# Mutating a helical minibinder against a YbaB/EbfC protein

The surface this binder covers is mostly helical, a stretch of aliphatic and aromatic side chains interspersed with charged and polar ones. It belongs to a YbaB/EbfC DNA-binding family protein from Glycomyces. The binder has 64 residues in three helices.

Target sequence: MSDNARRPTPQEIMAEFEQLKAQAEATVRRFQDMDAELGGGVEVHSEDGLLRVKLDANGIVDEIGINEAAMRGRQTLGYAMVALIAQARMEHTQRQAEMARRMIGDKFDIDAIMAQYAPKGGGPRS

Starting binder: SEAEDAPIALLYLLRKKGVPPEEARKAVSKAIEEEIKKDPNSPDIVEYMQRILDLVLEILEKNQ

Computed backbone of the complex, before any changes:
Amino acid sequence: MSDNARRPTPQEIMAEFEQLKAQAEATVRRFQDMDAELGGGVEVHSEDGLLRVKLDANGIVDEIGINEAAMRGRQTLGYAMVALIAQARMEHTQRQAEMARRMIGDKFDIDAIMAQYAPKGGGPRS
Amino acid sequence: SEAEDAPIALLYLLRKKGVPPEEARKAVSKAIEEEIKKDPNSPDIVEYMQRILDLVLEILEKNQ
Repeated sequence: MSDNARRPTPQEIMAEFEQLKAQAEATVRRFQDMDAELGGGVEVHSEDGLLRVKLDANGIVDEIGINEAAMRGRQTLGYAMVALIAQARMEHTQRQAEMARRMIGDKFDIDAIMAQYAPKGGGPRS
Repeated sequence: SEAEDAPIALLYLLRKKGVPPEEARKAVSKAIEEEIKKDPNSPDIVEYMQRILDLVLEILEKNQ
């Protein structure tokens, strides 16, 4: 049986395909596990604990909590909420970047590539 | 293994951002081709990755 440059048998082709499929499934599962750990929403609280913002996995505001005691500062409440939302978005962005680094490592410039092929700049530009 | 994972990760992340399946697949293929232009010593990995990307996309669509 010569095997140097020989053509694989149909059985060998099928085995290679099943191995490739199993590897793809394992890799996707590993990424799904990382996504479950790092890719979910974030929840932040103001320093005094009176305000709460929760973002969903896509970075969209999902819940806002305002404790009754926060009404003592109603004149600045809006500014405090905007700041907390900005903090939440920053934290979400940092976790997404960490997840991407774990998945891709230091391979080709994935951030530039995703920006090139994501929906119109991955969101509104200013 | 890390080289094998990067295109899969790109596909996964594009799909997570909502890029339609066919567009995400094409974007990853194009990104791989652009990287080959920079490093012509990687053709075997490219063929392997093109085959696995279709399987990965099928897996992701089945789970969606």

All structures and binding effects described here come from computation, and none has been measured. Each design mutates the baseline, meaning the best design so far, and is compared with it. Mutations carry forward only when a design becomes the new baseline.

## D5S+P7L

Mutating helix 1 with D5S+P7L is predicted to weaken binding greatly. Binder Asp5 forms a salt bridge with target Arg30, whereas the neutral serine only grazes that area. Leucine at position 7 keeps proline's contact with target Phe108. The lost charge pair is a plausible cause, but contacts also disappear elsewhere, and the two mutations cannot be separated.

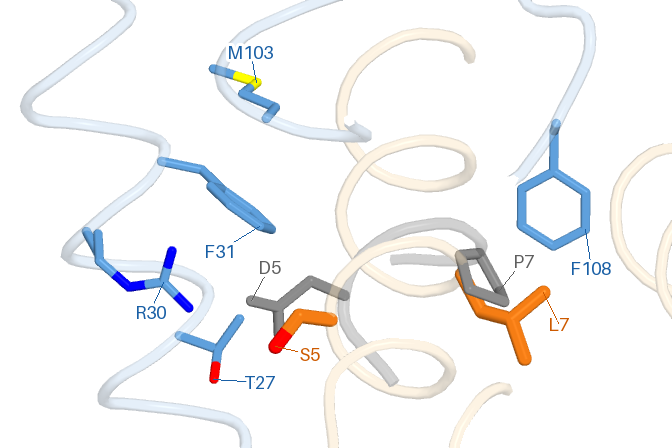
D5S+P7L, with old side chains in gray, new ones in orange, and target residues including Arg30 and Phe108 in blue. Only one of the repeated predictions is pictured each time, with dashes for its possible hydrogen bonds; some don't hold up in repeat predictions, and the text doesn't count them.

## Y12V+L13K

With Y12V+L13K in helix 1, computed binding drops sharply. In the baseline, binder Tyr12 lies against target Phe31, Gln32 and Met103 and hydrogen-bonds to Asp35, while binder Leu13 meets target Ala100, Met103, Ile104 and Met114. The mutant cannot be placed reliably, so its contacts are unknown. Shrinking a ring and bringing a charge to a nonpolar patch could both be costly.

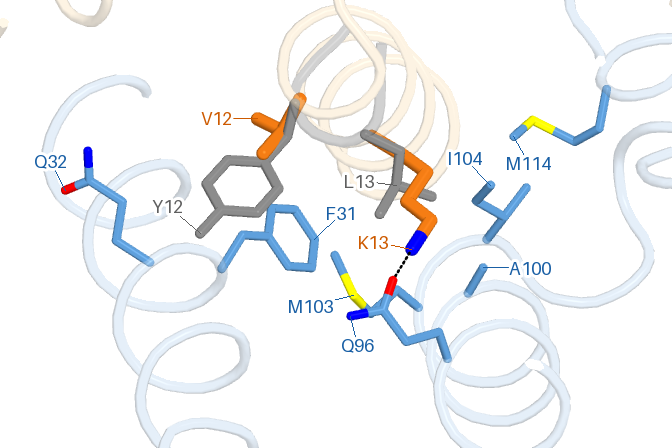
Y12V+L13K near target Phe31, Gln32, Met103 and Ile104.

## L13G

L13G is strongly disfavored by the calculation, and again no dependable binding geometry emerges. Glycine removes the side chain that reaches the target's hydrophobic patch around Met103 and Ile104, and it may also loosen helix 1. This single mutation suggests that binder Leu13 is an anchor.

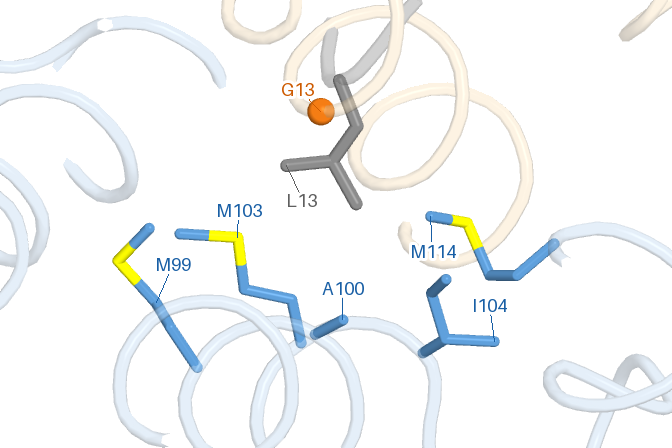
L13G with target Ala100, Met103, Ile104 and Met114.

## R51W

R51W, in helix 3, leaves predicted binding about the same, and the baseline stays. Arginine's salt bridge with target Glu16 gives way to tryptophan resting against target Phe17. Binder Leu55 meanwhile shifts from target Phe17 and Leu20 to Ala24, so gains and losses may cancel.

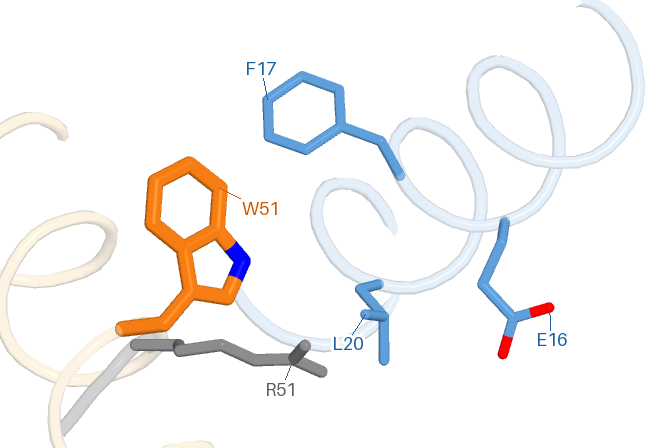
R51W beside target Glu16, Phe17 and Leu20.

## L10W

The modelled interaction gets weaker with L10W in helix 1. Binder Leu10 sits among target Phe108, Ile110 and Ile113. Tryptophan reaches target Ile104 but gives up Ile110, which suggests that a broad, rigid ring fits this hydrophobic cluster less well than leucine.

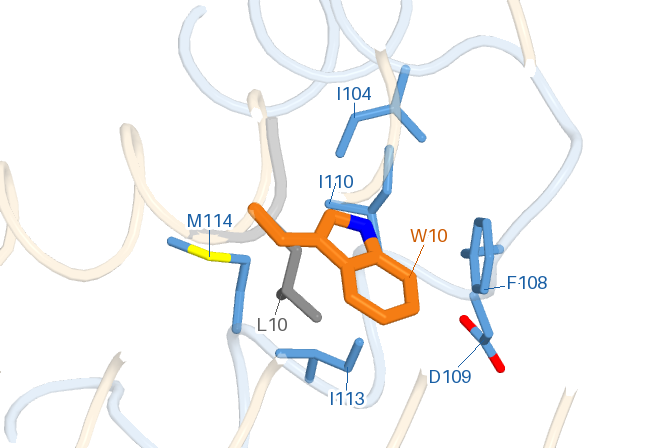
L10W among target Ile104, Phe108, Ile110 and Ile113.

## D5P

The D5P design is predicted to bind worse. Proline, near the start of helix 1, cannot replace aspartate's salt bridge with target Arg30 and makes little contact of its own. The missing charge probably matters, although polar contacts from binder Tyr48 and Arg51 vanish too.

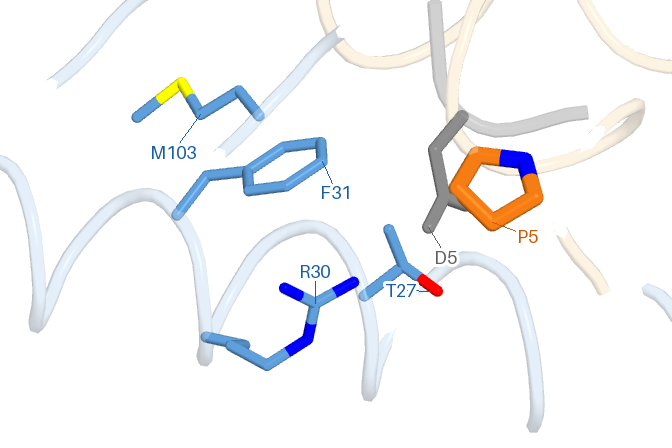
D5P near target Thr27, Arg30 and Phe31.

## A9G

A9G, in helix 1, is predicted to strengthen binding and becomes the baseline. Alanine contacts target Phe31, Met103 and Ile104, which glycine hardly reaches. The gains come from its neighbors: binder Ala6 now meets target Ile104, and binder Leu14 meets target Ile110 and Ile113. Removing a methyl group may let the helix settle closer, so a side chain in contact is not necessarily helping.

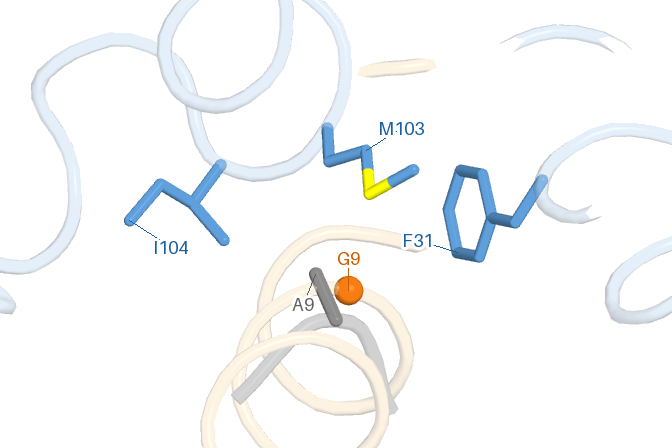
A9G facing target Phe31, Met103 and Ile104.

## A6T+L10T

Computed binding goes down steeply with A6T+L10T in helix 1. Binder Thr6 loses alanine's contact with target Lys107, and binder Thr10 keeps target Phe108 but no longer reaches Ile110 or Ile113. Threonine is shorter and more polar than leucine, and its branching near the backbone suits helices poorly, so either mutation could contribute.

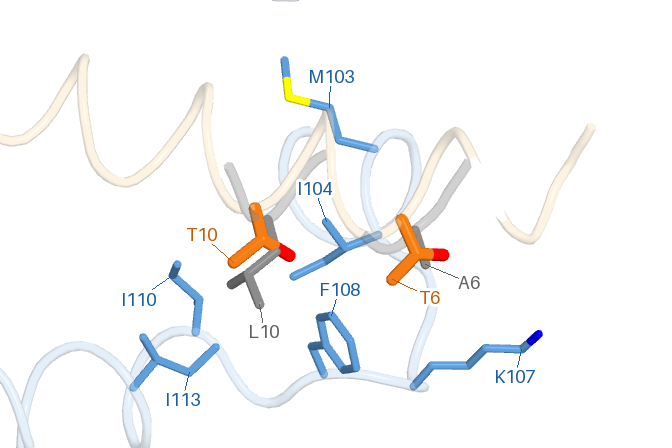
A6T+L10T with target Lys107, Phe108, Ile110 and Ile113.

## L55I+N63Q

The calculation favors L55I+N63Q in helix 3, and both mutations join A9G in the baseline. Isoleucine retains leucine's contacts with target Phe17, Leu20 and Lys21 and adds Ala24. Binder Asn63 has no lasting contact, whereas the longer glutamine hydrogen-bonds to target Gln32. Binder Leu60 also gains target Val28. The helix appears better seated, though neither mutation can be credited alone.

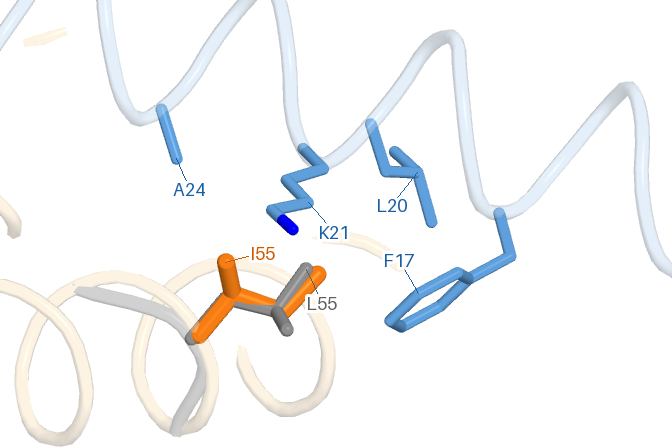
L55I against target Phe17, Leu20, Lys21 and Ala24.

## Q63H

Q63H is predicted to weaken binding. Histidine, at the end of helix 3, loses the hydrogen bond to target Gln32 and finds no stable partner, while binder Leu60 parts from target Val28. The ring may be harder to accommodate here than a flexible amide.

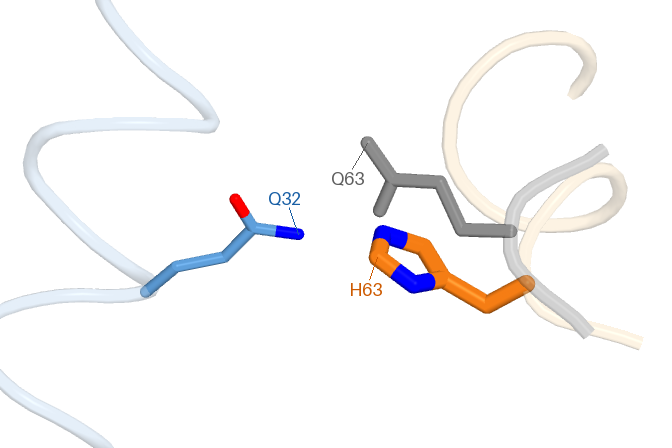
Q63H near target Gln32.

## E23W+V56W

A design carrying E23W in helix 2 and V56W in helix 3 is predicted to bind much worse. Binder Trp23 keeps glutamate's contact with target Tyr117 and adds Gly123 and Pro124. At binder position 56, valine touches target Ala24 and Val28, but tryptophan retains only Ala24. Binder Ile55 also loses target Leu20 and Ala24, as if added bulk were prying helix 3 away.

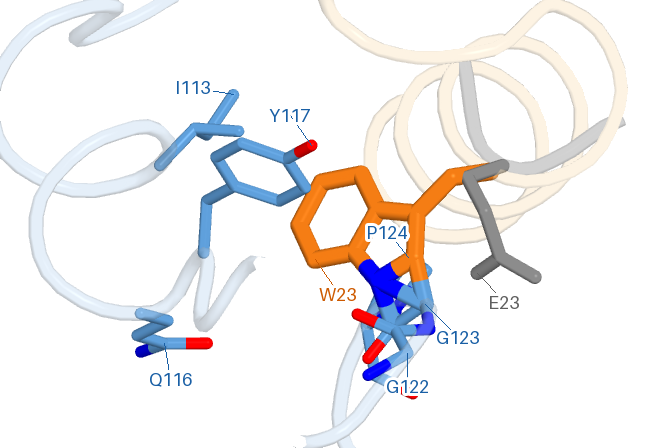
E23W with target Tyr117, Gly123 and Pro124.

## L14Y

L14Y, in helix 1, makes the modelled interaction weaker. Leucine nestles against target Ile110, Ile113 and Met114, while tyrosine meets target Tyr117 instead. Binder Leu10 and Leu13 both lose target Ile110, so the larger ring seems to disturb the whole leucine cluster.

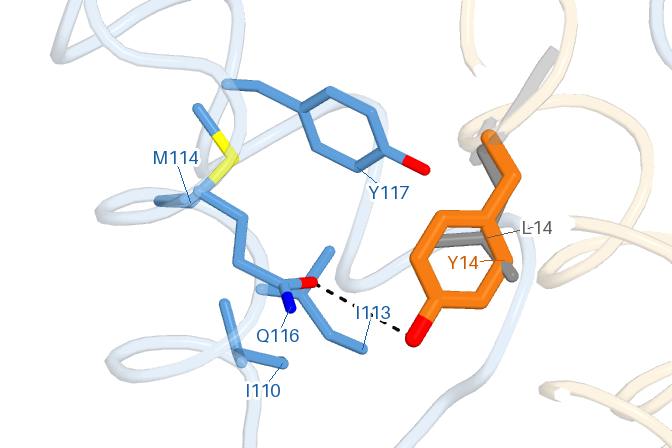
L14Y beside target Ile110, Ile113, Met114 and Tyr117.

## Y48K

Computed binding is essentially unchanged by Y48K in helix 3, which is not kept. Lysine preserves tyrosine's contact with target Leu20, presumably through its hydrocarbon stem, but loses the hydrogen bond to target Gln23. That bond therefore appears dispensable.

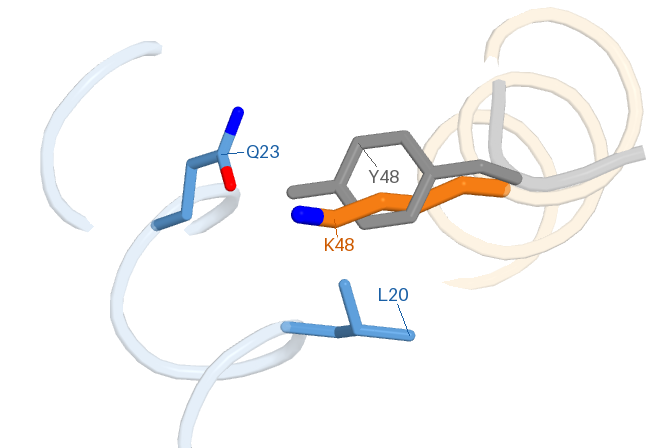
Y48K near target Leu20 and Gln23.

## R51I+Q63S

The calculation has no clear preference between R51I+Q63S, in helix 3, and the baseline. Binder Arg51 now only brushes target Leu20, and isoleucine makes no persistent contact. Serine gives up the hydrogen bond to target Gln32, and binder Leu60 loses target Val28. Those same losses accompany weaker predicted binding in Q63H, so the contacts alone do not explain the difference.

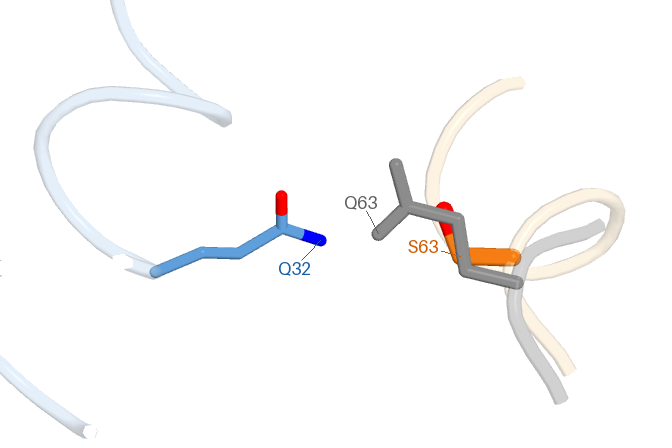
Q63S beside target Gln32.

## Y12H

Y12H, in helix 1, is predicted to weaken binding severely. Histidine still hydrogen-bonds to target Asp35 and touches Phe31 and Met103, but loses Gln32. On helix 3, binder Val56 and Ile59 lose target Ala24 and Val28, respectively. Keeping the hydrogen bond is evidently not enough, and tyrosine's larger ring may help position both helices.

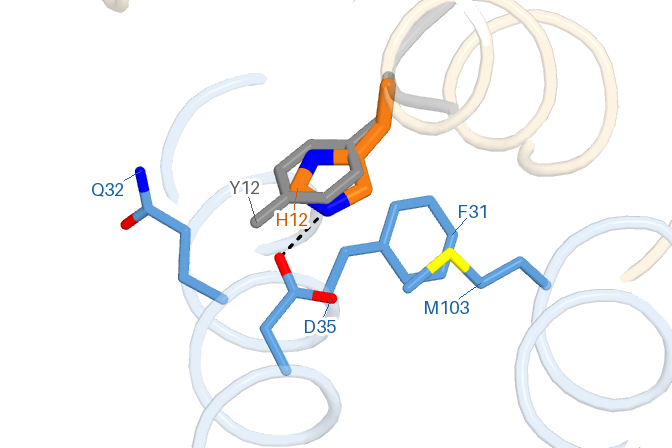
Y12H among target Phe31, Gln32, Asp35 and Met103.

## K30E

With K30E in helix 2, the modelled interaction stays about as strong. Lysine skims target Gln116, and glutamate skims target Tyr117. Tolerance of a charge reversal suggests a peripheral position, and the baseline keeps lysine.

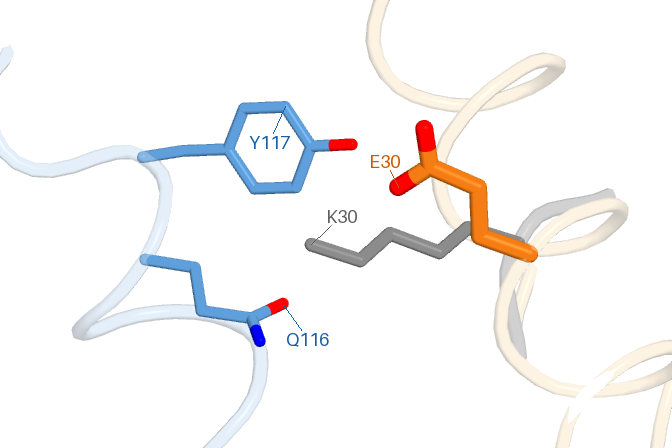
K30E near target Gln116 and Tyr117.

## E23W

E23W alone makes little difference to predicted binding and is not retained. Tryptophan lies against target Tyr117, as glutamate does. Because the baseline is the same as for E23W+V56W, this result points to V56W as the likely source of that design's large loss.

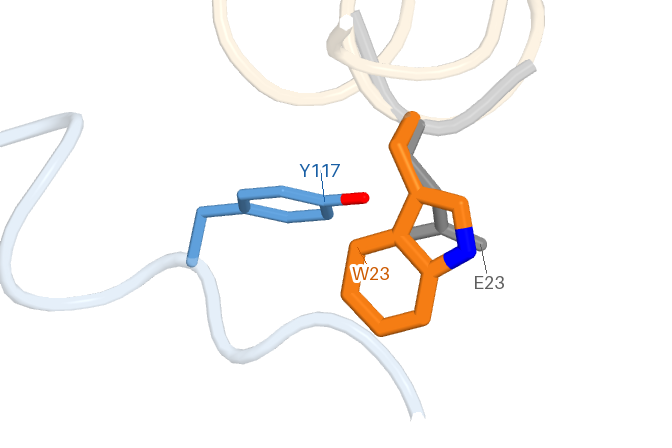
E23W against target Tyr117.

## L10A+K17F

L10A+K17F, in helix 1, is disfavored by the calculation. Alanine is too short to maintain leucine's packing with target Phe108, Ile110 and Ile113. Phenylalanine keeps lysine's contact with target Met114 but loses Ile110, as does binder Leu13. Thinner coverage of this patch probably explains the decline, with each mutation's share unknown.

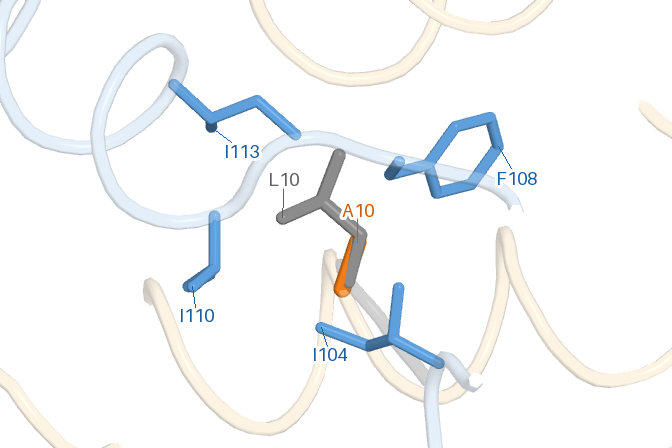
L10A with target Ile104, Phe108, Ile110 and Ile113.

## D5E+L10F

Computed binding goes down with D5E+L10F in helix 1. Glutamate preserves the salt bridge to target Arg30, and phenylalanine touches the same target residues as leucine. The losses fall on neighbors: binder Leu13 and Leu14 separate from target Ile110, and Leu14 also from target Ile113. A poorly fitting ring would agree with L10W, although D5E is not tested alone.

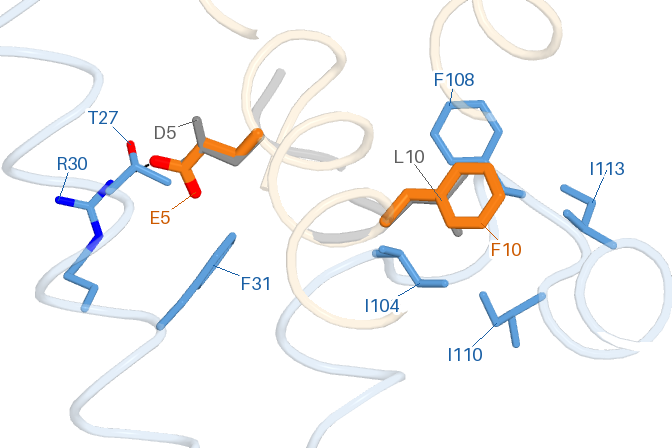
D5E+L10F with target Arg30, Phe108, Ile110 and Ile113.

## The resulting binder: A9G+L55I+N63Q

The best design overall carries A9G+L55I+N63Q. It is predicted to bind better than the starting binder, and its interface is modelled with confidence.

Final sequence: SEAEDAPIGLLYLLRKKGVPPEEARKAVSKAIEEEIKKDPNSPDIVEYMQRILDIVLEILEKQQ

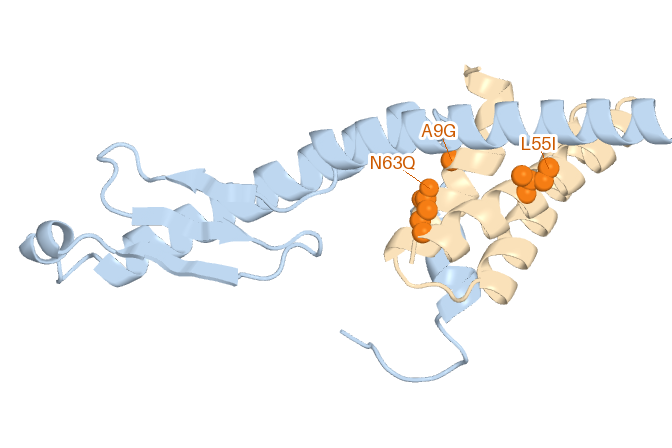
The whole final complex, with the target in pale blue, the binder in pale orange and the side chains that differ from the start as orange spheres.

## What this target wants from a binder

The predictions favor a helix 1 that fits closely against the target's hydrophobic surface from Ala100 to Met114. Binder positions 10, 13 and 14 do best with leucine among the residues tried, and position 9 does better with glycine than alanine. Tyrosine is favored at binder position 12, where it spans target Phe31, Asp35 and Met103. An acidic residue at binder position 5 appears useful opposite target Arg30.

On helix 3, the predictions favor modest aliphatic side chains, such as binder Ile55 and Val56, along the target's Phe17 to Val28 stretch. Glutamine is preferred to histidine at binder position 63, though its hydrogen bond may not be essential. Binder positions 23, 30, 48 and 51 tolerate change without a predicted gain.

The calculations argue against aromatic rings at binder positions 10 and 14, and probably 56, and against shrinking Tyr12 or stripping away Leu13. Across this surface, they reward side chains that fit while leaving their neighbors' contacts intact.